The target is the Lrp/AsnC ligand binding domain-containing protein from Candidatus Nitrosotenuis chungbukensis.

Target sequence: MSESGPTMFVLISCTDGETGKTIEHLQKISSVKEIRSTDGLYDIIIKVESKTDEEFKHMFNHKIRSLDSIKYTMTLEAIDSTTY

Starting minibinder sequence: MKKLRKLELVFTVPFEEEKYKKVKEALKEIKKEMKKKGIEVKIEIRKRKEKGNPILRIEKEVVRILDYEKKSKDEIYFPIAELIALYFGKIFNQ

Modelled complex:
């Protein structure tokens, strides 16, 4: 599960008053492993562990970007390198 | 002052003057704000010729910032601040 696929951190900005409902939705997504509330421009950060980049893109586009409650997102792709 | 917790941060960005300025400003603010929280952030900015999403290293954790082209200074600042908070959460939970 978490051993071979990409890990992404997605920061999510929600429409006012929609953070709680958005978190409830995100909790139902099996690839979402951590959810934390944030202060500032973004309201939520999630840690997503997918088996492939394609699985992440499918989930992201269909289960996250599709939500009317989400205004902005930023995706940070974890990479396994110490040379950077 | 007492001993600060230390963090190394390396930000590798495409060399584009407009965006490089935003990154520098965001990273200066990160260093200032983290010091208020007792964290000394040692920052290195690396410039590269190749286009593409920038790379951020926080200690041994490396991330690529997707969709960087359209980000403002604050949209760069807050993700980095949140990743630093997550990084320290991992350390203290070990």
């Amino acid at each position: 599960m978490s051993e071979s696929g990409p890990t992404m951190f997605v920061l999510i900005s929600c429409t006012d008053g929609e953070t709680g409902k958005t978190i409830e939705h995100l909790q139902k997504i099996s690839s979402v492993k951590e959810i934390r509330s944030t202060d500032g421009l973004y309201d939520i950060i999630i840690k997503v562990e997918s088996k492939t980049d394609e699985e992440f893109k499918h989930m992201f586009n269909h289960k996250i970007r599709s939500l009317d409650s989400i205004k902005y997102t930023m995706t940070l792709e974890a990479i396994d390198s110490t040379t950077y | 002052m007492k001993k600060l917790r230390k963090l190394e941060l390396v930000f590798t960005v495409p060399f584009e003057e407009e965006k490089y300025k935003k990154v520098k400003e965001a990273l200066k603010e990160i260093k200032k704000e983290m010091k208020k929280k007792g964290i000394e952030v040692k920052i290195e900015i690396r410039k590269r010729k190749e286009k593409g999403n920038p790379i951020l290293r926080i200690e041994k954790e490396v991330v690529r910032i997707l969709d960087y082209e359209k980000k403002s200074k604050d949209e760069i600042y807050f993700p980095i601040a949140e990743l630093i908070a997550l990084y320290f959460g991992k350390i203290f939970n070990q």

Every structure and every verdict on binding here comes from computation, not from experiment.

Problem. The starting design is the first incumbent, the best so far, on which each variant is built and against which it is judged. What does Ile55Leu, in the binder's third strand, do?

Solution. Predicted binding is essentially unchanged. Ile55 rests against target Ile79 and Tyr84, whereas leucine only grazes Ile79. That packing seems to contribute little, and the incumbent stays.

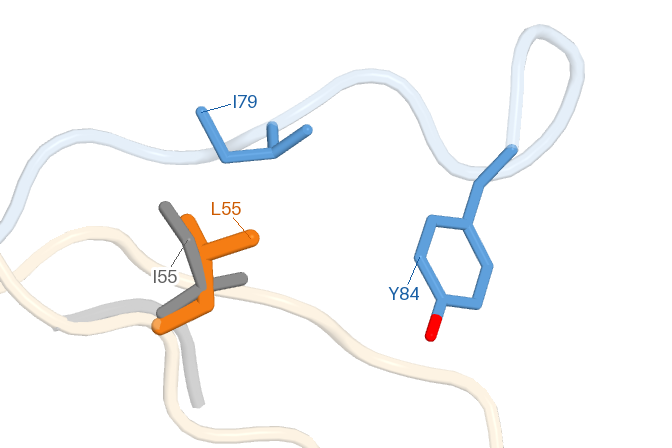
Ile55Leu beside target Ile79 and Tyr84, with the old side chain gray, the new one orange and target residues blue. The close-ups each come from a single predicted structure, whose polar contacts are dashed; only those that persist from model to model count as bonds in the text.

Problem. How does Arg64Asn, in the binder's fourth strand, affect the complex?

Solution. It is predicted to destabilize the complex severely. Arg64 pairs its backbone with target Glu77, forms a salt bridge with that same residue and lies against target Ile79. Asparagine is short and uncharged, so it cannot supply the salt bridge. This is a plausible cause, though the variant has no reliable pose to inspect.

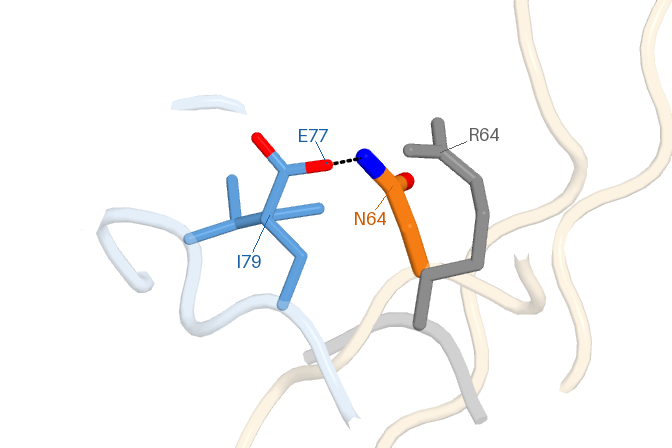
Arg64Asn with target Glu77 and Ile79.

Problem. What follows from Glu82Tyr, in the binder's second helix?

Solution. The replacement is predicted to be neutral. Glutamate touches target Thr38, while the aromatic ring meets target Ile45 instead. Binder Phe78 and Pro79 also gain contacts with target Tyr42 and Leu76, respectively, but the extra packing brings no clear advantage, and Glu82 stays.

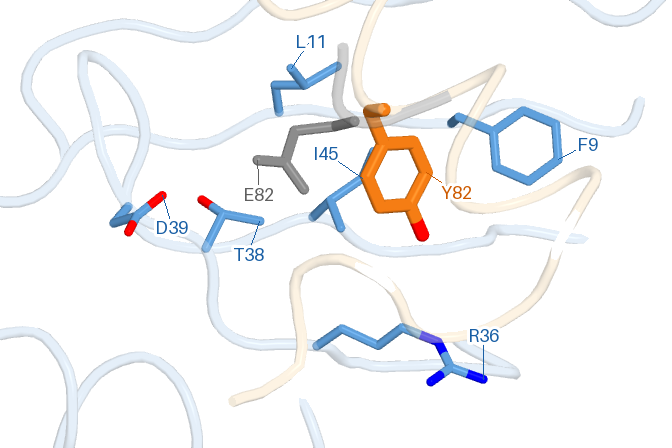
Glu82Tyr with target Phe9, Leu11, Arg36, Thr38, Asp39 and Ile45.

Problem. Leu66Phe lies in the loop just after the binder's fourth strand. How does it fare?

Solution. Computed binding goes down. Leu66 makes a backbone hydrogen bond with target Thr75 and nestles against Thr75 and Glu77. A rigid, bulkier ring may fit poorly at this end of the strand pairing, but the variant's placement is too uncertain to confirm that.

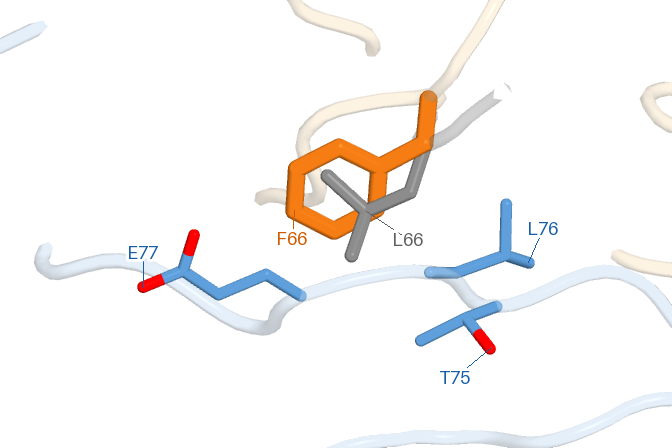
Leu66Phe with target Thr75, Leu76 and Glu77.

Problem. What happens with Arg64Asp, which puts an acid in the fourth strand?

Solution. The replacement is expected to hurt badly, and no dependable pose emerges. Aspartate would set a negative charge beside target Glu77, where arginine offers a positive one. Since neutral asparagine also fares very poorly, repulsion need not be the main cause. Losing arginine's charge and reach would explain both results.

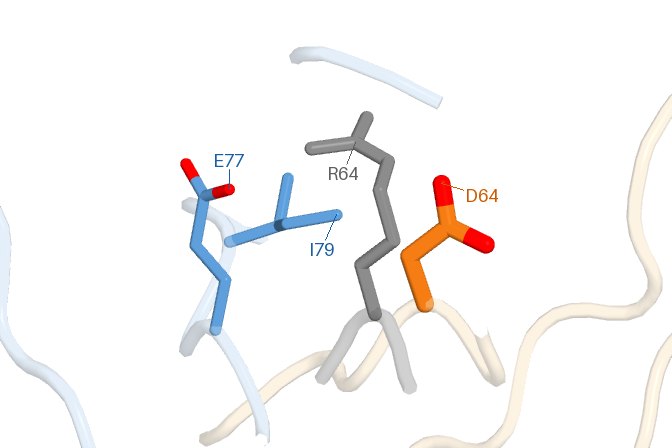
Arg64Asp with target Glu77 and Ile79.

Problem. What is the effect of Glu82Val, a small hydrophobic replacement in the second helix?

Solution. Predicted binding is about the same. The contact with target Thr38 gives way to one with target Leu11. As with tyrosine, shedding the charge and finding a greasy neighbor is not enough to displace the incumbent.

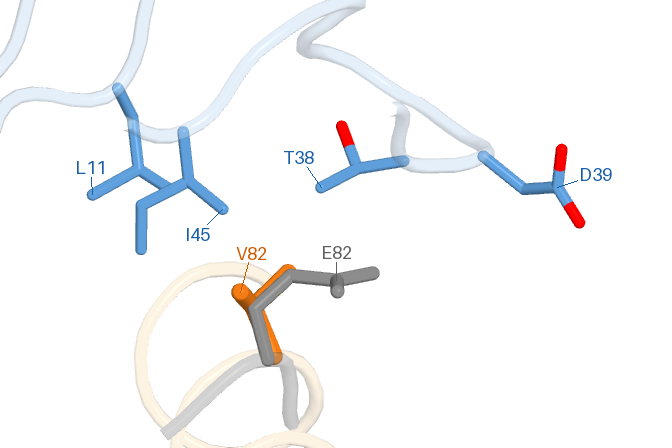
Glu82Val with target Leu11, Thr38, Asp39 and Ile45.

Problem. How does the binder respond to Pro79Ala, in its second helix?

Solution. The replacement is predicted to be beneficial, and the variant becomes the incumbent. Proline touches target Leu11, Tyr42 and Met74, while alanine keeps only Met74. Elsewhere, binder Phe78 gains contact with target Tyr42, and the backbone of binder Lys60 bonds to target Ser81. Alanine restores the backbone NH that proline lacks and suits a helix well, so a better-seated helix may outweigh the lost local packing.

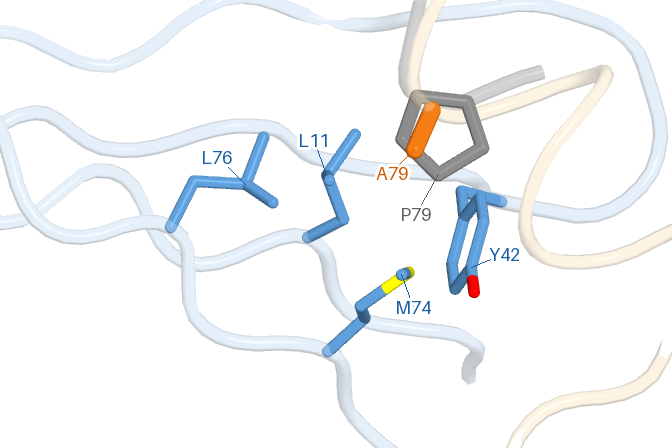
Pro79Ala with target Leu11, Tyr42, Met74 and Leu76.

Problem. With Ala79 in place, what does Phe92Leu do in the binder's C-terminal loop?

Solution. Computed binding hardly moves. In the incumbent, Phe92 leans on target Phe9, whereas leucine finds no lasting partner. This aromatic contact appears dispensable, although Phe92 is carried forward.

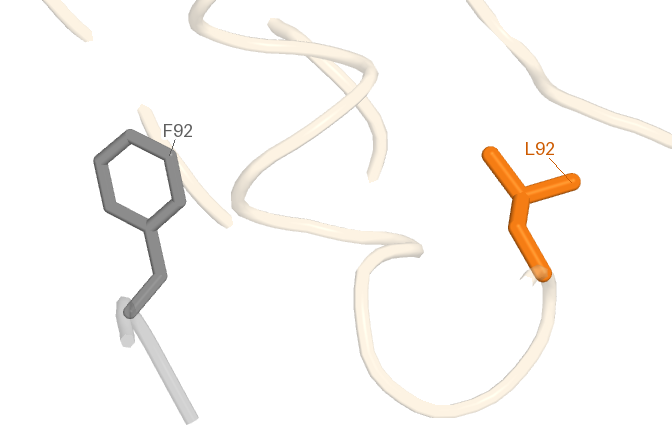
Phe92Leu, with the old binder laid onto the new pose and no target residue near enough to draw.

Problem. What comes of Arg57Leu, in the binder's third strand?

Solution. Predicted binding is reduced. Arginine donates a hydrogen bond to the backbone of target Tyr84, the last residue of that chain. Leucine can sit against Tyr84 but has no side-chain donor, and the bond from binder Lys60 to target Ser81 also disappears. Hydrophobic contact seems a poor substitute for a polar hold on the target's tail.

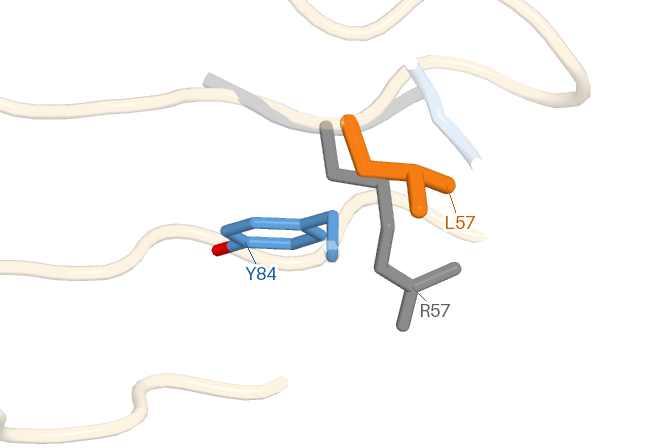
Arg57Leu with target Tyr84.

Problem. How does Ile65Arg, in the fourth strand, change the prediction?

Solution. Computed binding goes down sharply, and the binder can no longer be placed with confidence. Ile65 lies against target Met74 and Leu76, both nonpolar. Arginine would probably bring a charge onto this greasy patch with nothing to compensate for the water it loses.

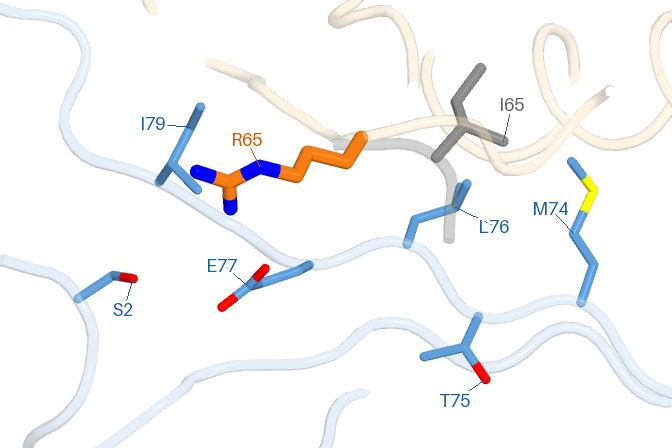
Ile65Arg laid onto the earlier design's pose, with target Ser2, Met74, Thr75, Leu76, Glu77 and Ile79.

Problem. And what of Ile65Phe, at the same strand position?

Solution. This one is predicted to be neutral. Phenylalanine keeps the contact with target Leu76 and gives up the one with Met74. Taken with the arginine result, this suggests that hydrophobic character matters more here than exact shape. Ile65 remains.

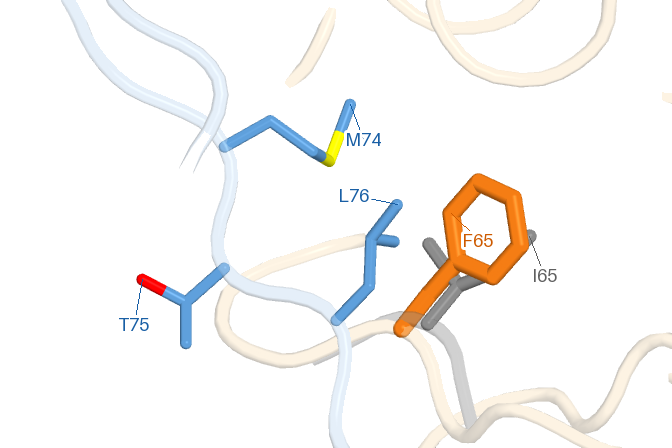
Ile65Phe with target Met74, Thr75 and Leu76.

Problem. Val63Leu lengthens a fourth-strand side chain by one carbon. What is the result?

Solution. It is predicted to stabilize the complex, and the variant takes over as incumbent. Valine touches target Leu76 and Glu77. Leucine keeps Leu76 and trades Glu77 for target Phe9 and Ala78, apparently filling a hydrophobic hollow that valine is too short to occupy. The gain comes even though binder Lys60 loses its bond to target Ser81 and binder Phe78 its contact with target Gly40.

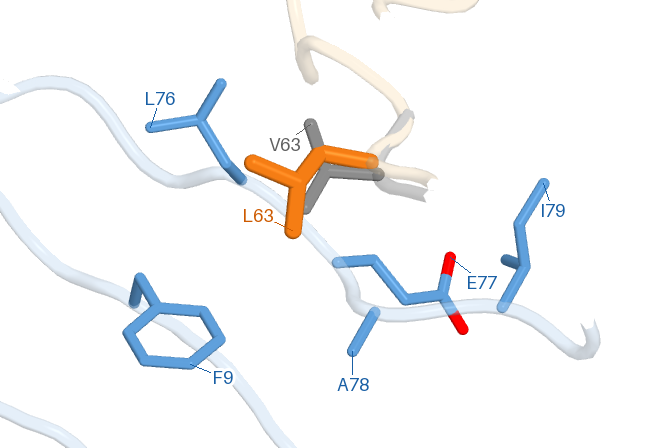
Val63Leu with target Phe9, Leu76, Glu77, Ala78 and Ile79.

Problem. Starting from this incumbent, what does Leu63Phe do?

Solution. Predicted binding is effectively unchanged. The ring still reaches target Phe9 and Ala78 but lets go of Leu76, while binder Phe78 regains target Gly40. Both side chains reach Phe9 and Ala78, which may be what counts, and Leu63 is kept.

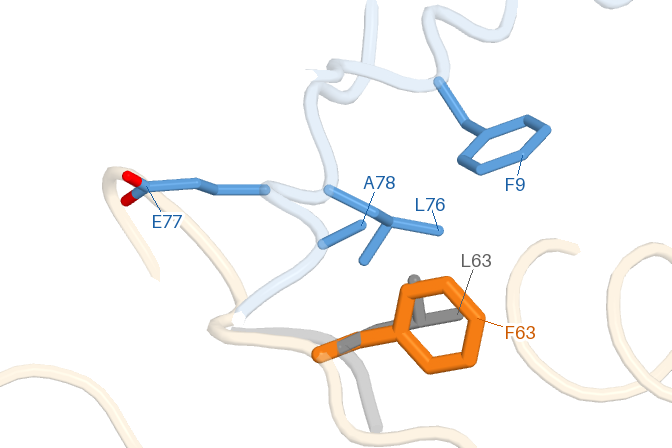
Leu63Phe with target Phe9, Leu76, Glu77 and Ala78.

Problem. Glu82Gln swaps an acid for an amide in the second helix. How does the variant compare?

Solution. Predicted binding is improved, making this variant the incumbent. By this stage Glu82 merely touches target Leu11. Glutamine hydrogen-bonds to target Thr38 and to the backbone of Asp39, Leu41 and Tyr42, and fits against Asp39, Gly40 and Tyr42. Binder Ile91 also picks up target Phe9.

An amide can both donate and accept hydrogen bonds, whereas a carboxylate only accepts. That likely matches this target loop, since tyrosine and valine also remove the charge yet bring no gain in the earlier design.

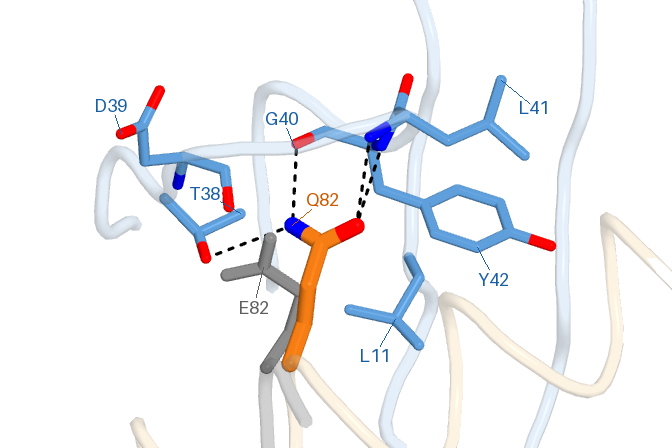
Glu82Gln with target Leu11, Thr38, Asp39, Gly40, Leu41 and Tyr42.

Problem. With Gln82 carried forward, what is the effect of Phe78Trp, one helical turn away?

Solution. Computed binding stays about level. Tryptophan keeps phenylalanine's contacts with target Leu41 and Tyr42 and adds Gly40. There seems to be room for the larger ring but little reward for it, so Phe78 stays.

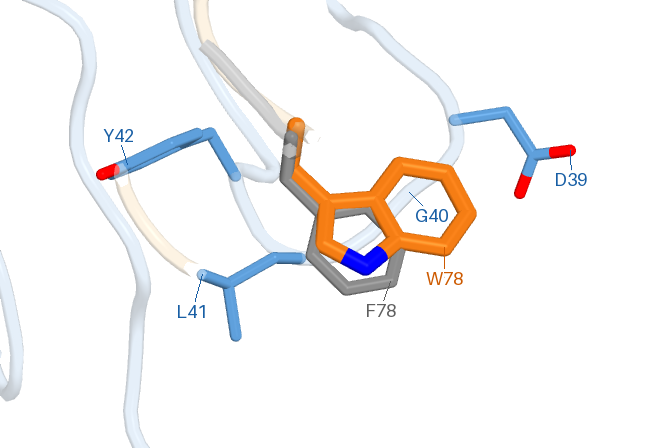
Phe78Trp with target Asp39, Gly40, Leu41 and Tyr42.

Problem. What does Val62Pro do near the start of the fourth strand?

Solution. The replacement is predicted to be neutral, leaving the incumbent in place. Proline retains both the packing and the backbone hydrogen bond with target Ile79, presumably bonding through its carbonyl, but loses target Tyr84.

Other contacts shuffle. Binder Ile76, Ala79 and Leu86 gain target Met74, Leu11 and Arg36, respectively. Meanwhile binder Gly89 loses its backbone bond to target Arg36, and binder Ile91 parts from Phe9 and Arg36. These changes may roughly cancel.

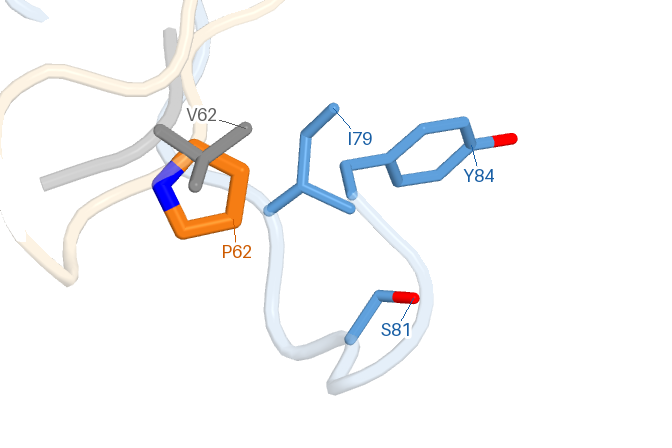
Val62Pro with target Ile79, Ser81 and Tyr84.

Problem. Glu75Gln makes an acid-to-amide swap early in the second helix. What is the outcome?

Solution. It is expected to hurt. Both residues hydrogen-bond through their backbone to target Tyr42, but glutamine rests on target Leu41 rather than Tyr72, and binder Ile91 loses target Phe9. No salt bridge is broken, and these small shifts do not clearly explain the drop. The swap that helps at position 82 does not transfer here.

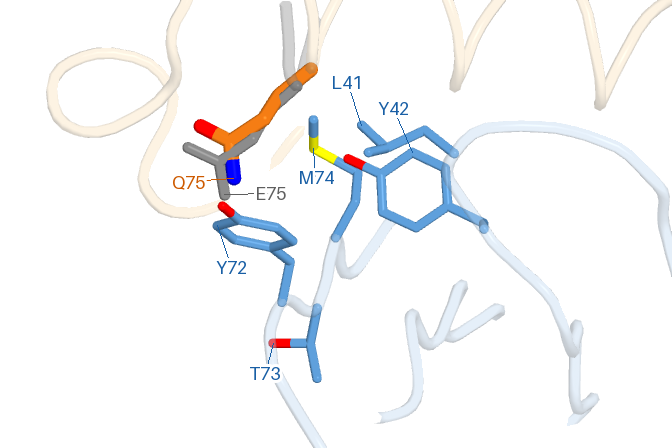
Glu75Gln with target Leu41, Tyr42, Tyr72, Thr73 and Met74.

Problem. How does Gln82Tyr, in the second helix, compare with the incumbent?

Solution. It is predicted to be strongly deleterious. Tyrosine contacts target Leu11, Tyr42 and Ile45, but of glutamine's hydrogen bonds it keeps only the one to the Asp39 backbone. Binder Leu66 gains target Glu77, while binder Glu75 loses its bond to Tyr42 and binder Ile91 its contact with Phe9. Tyrosine is neutral against glutamate in the starting design, probably because there is no such polar network to lose there.

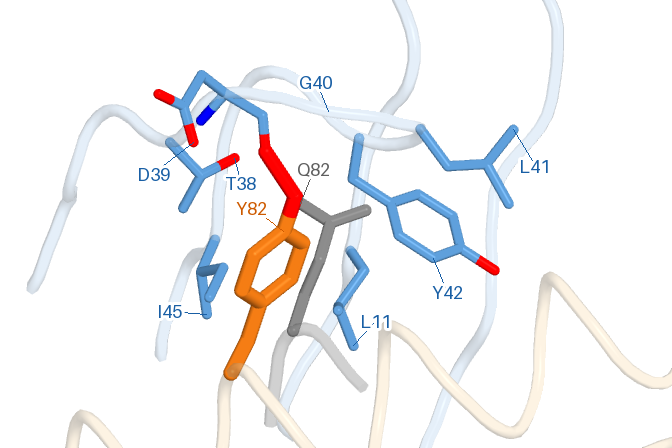
Gln82Tyr with target Leu11, Thr38, Asp39, Gly40, Leu41, Tyr42 and Ile45.

The best design overall combines Pro79Ala, Val63Leu and Glu82Gln. Its predicted binding is far better than that of the starting design, and its interface is modelled with confidence.

Final sequence: MKKLRKLELVFTVPFEEEKYKKVKEALKEIKKEMKKKGIEVKIEIRKRKEKGNPILRIEKEVLRILDYEKKSKDEIYFAIAQLIALYFGKIFNQ

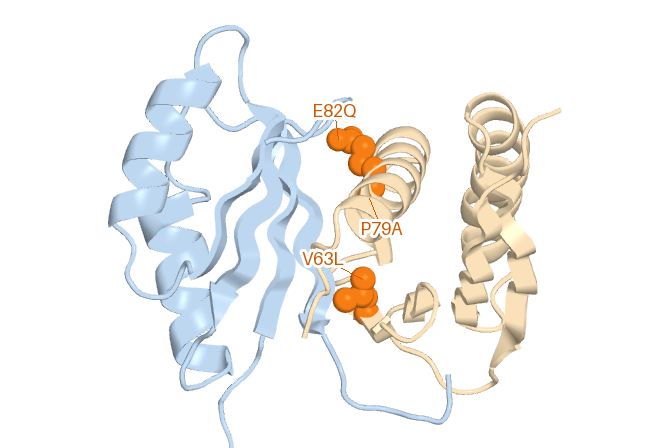
The final complex, with the target pale blue, the binder pale orange and side chains that differ from the start shown as orange spheres.

For this target, the predictions favor a binder strand that pairs with target Thr75, Glu77 and Ile79 through the backbone at positions 66, 64 and 62. Along it, they favor arginine at 64 to meet target Glu77, leucine or phenylalanine at 63 to reach target Phe9 and Ala78, and isoleucine or phenylalanine at 65 against target Leu76. Leucine is preferred at 66, and arginine at 57 holds the backbone of the target's tail.

On the binder's helix, they favor glutamine at 82 to hydrogen-bond with the target loop from Thr38 to Tyr42, alanine over proline at 79, and glutamate over glutamine at 75. Either aromatic tested at 78 serves against target Leu41 and Tyr42. Positions 55, 62 and 92 each tolerate the one replacement tried.

The predictions argue most strongly against asparagine or aspartate at 64, arginine at 65, and tyrosine in place of Gln82, and also against phenylalanine at 66 and leucine at 57. Extra bulk alone is not expected to help, and it seems to pay only where it brings a nonpolar side chain within reach of new nonpolar partners, as at 63.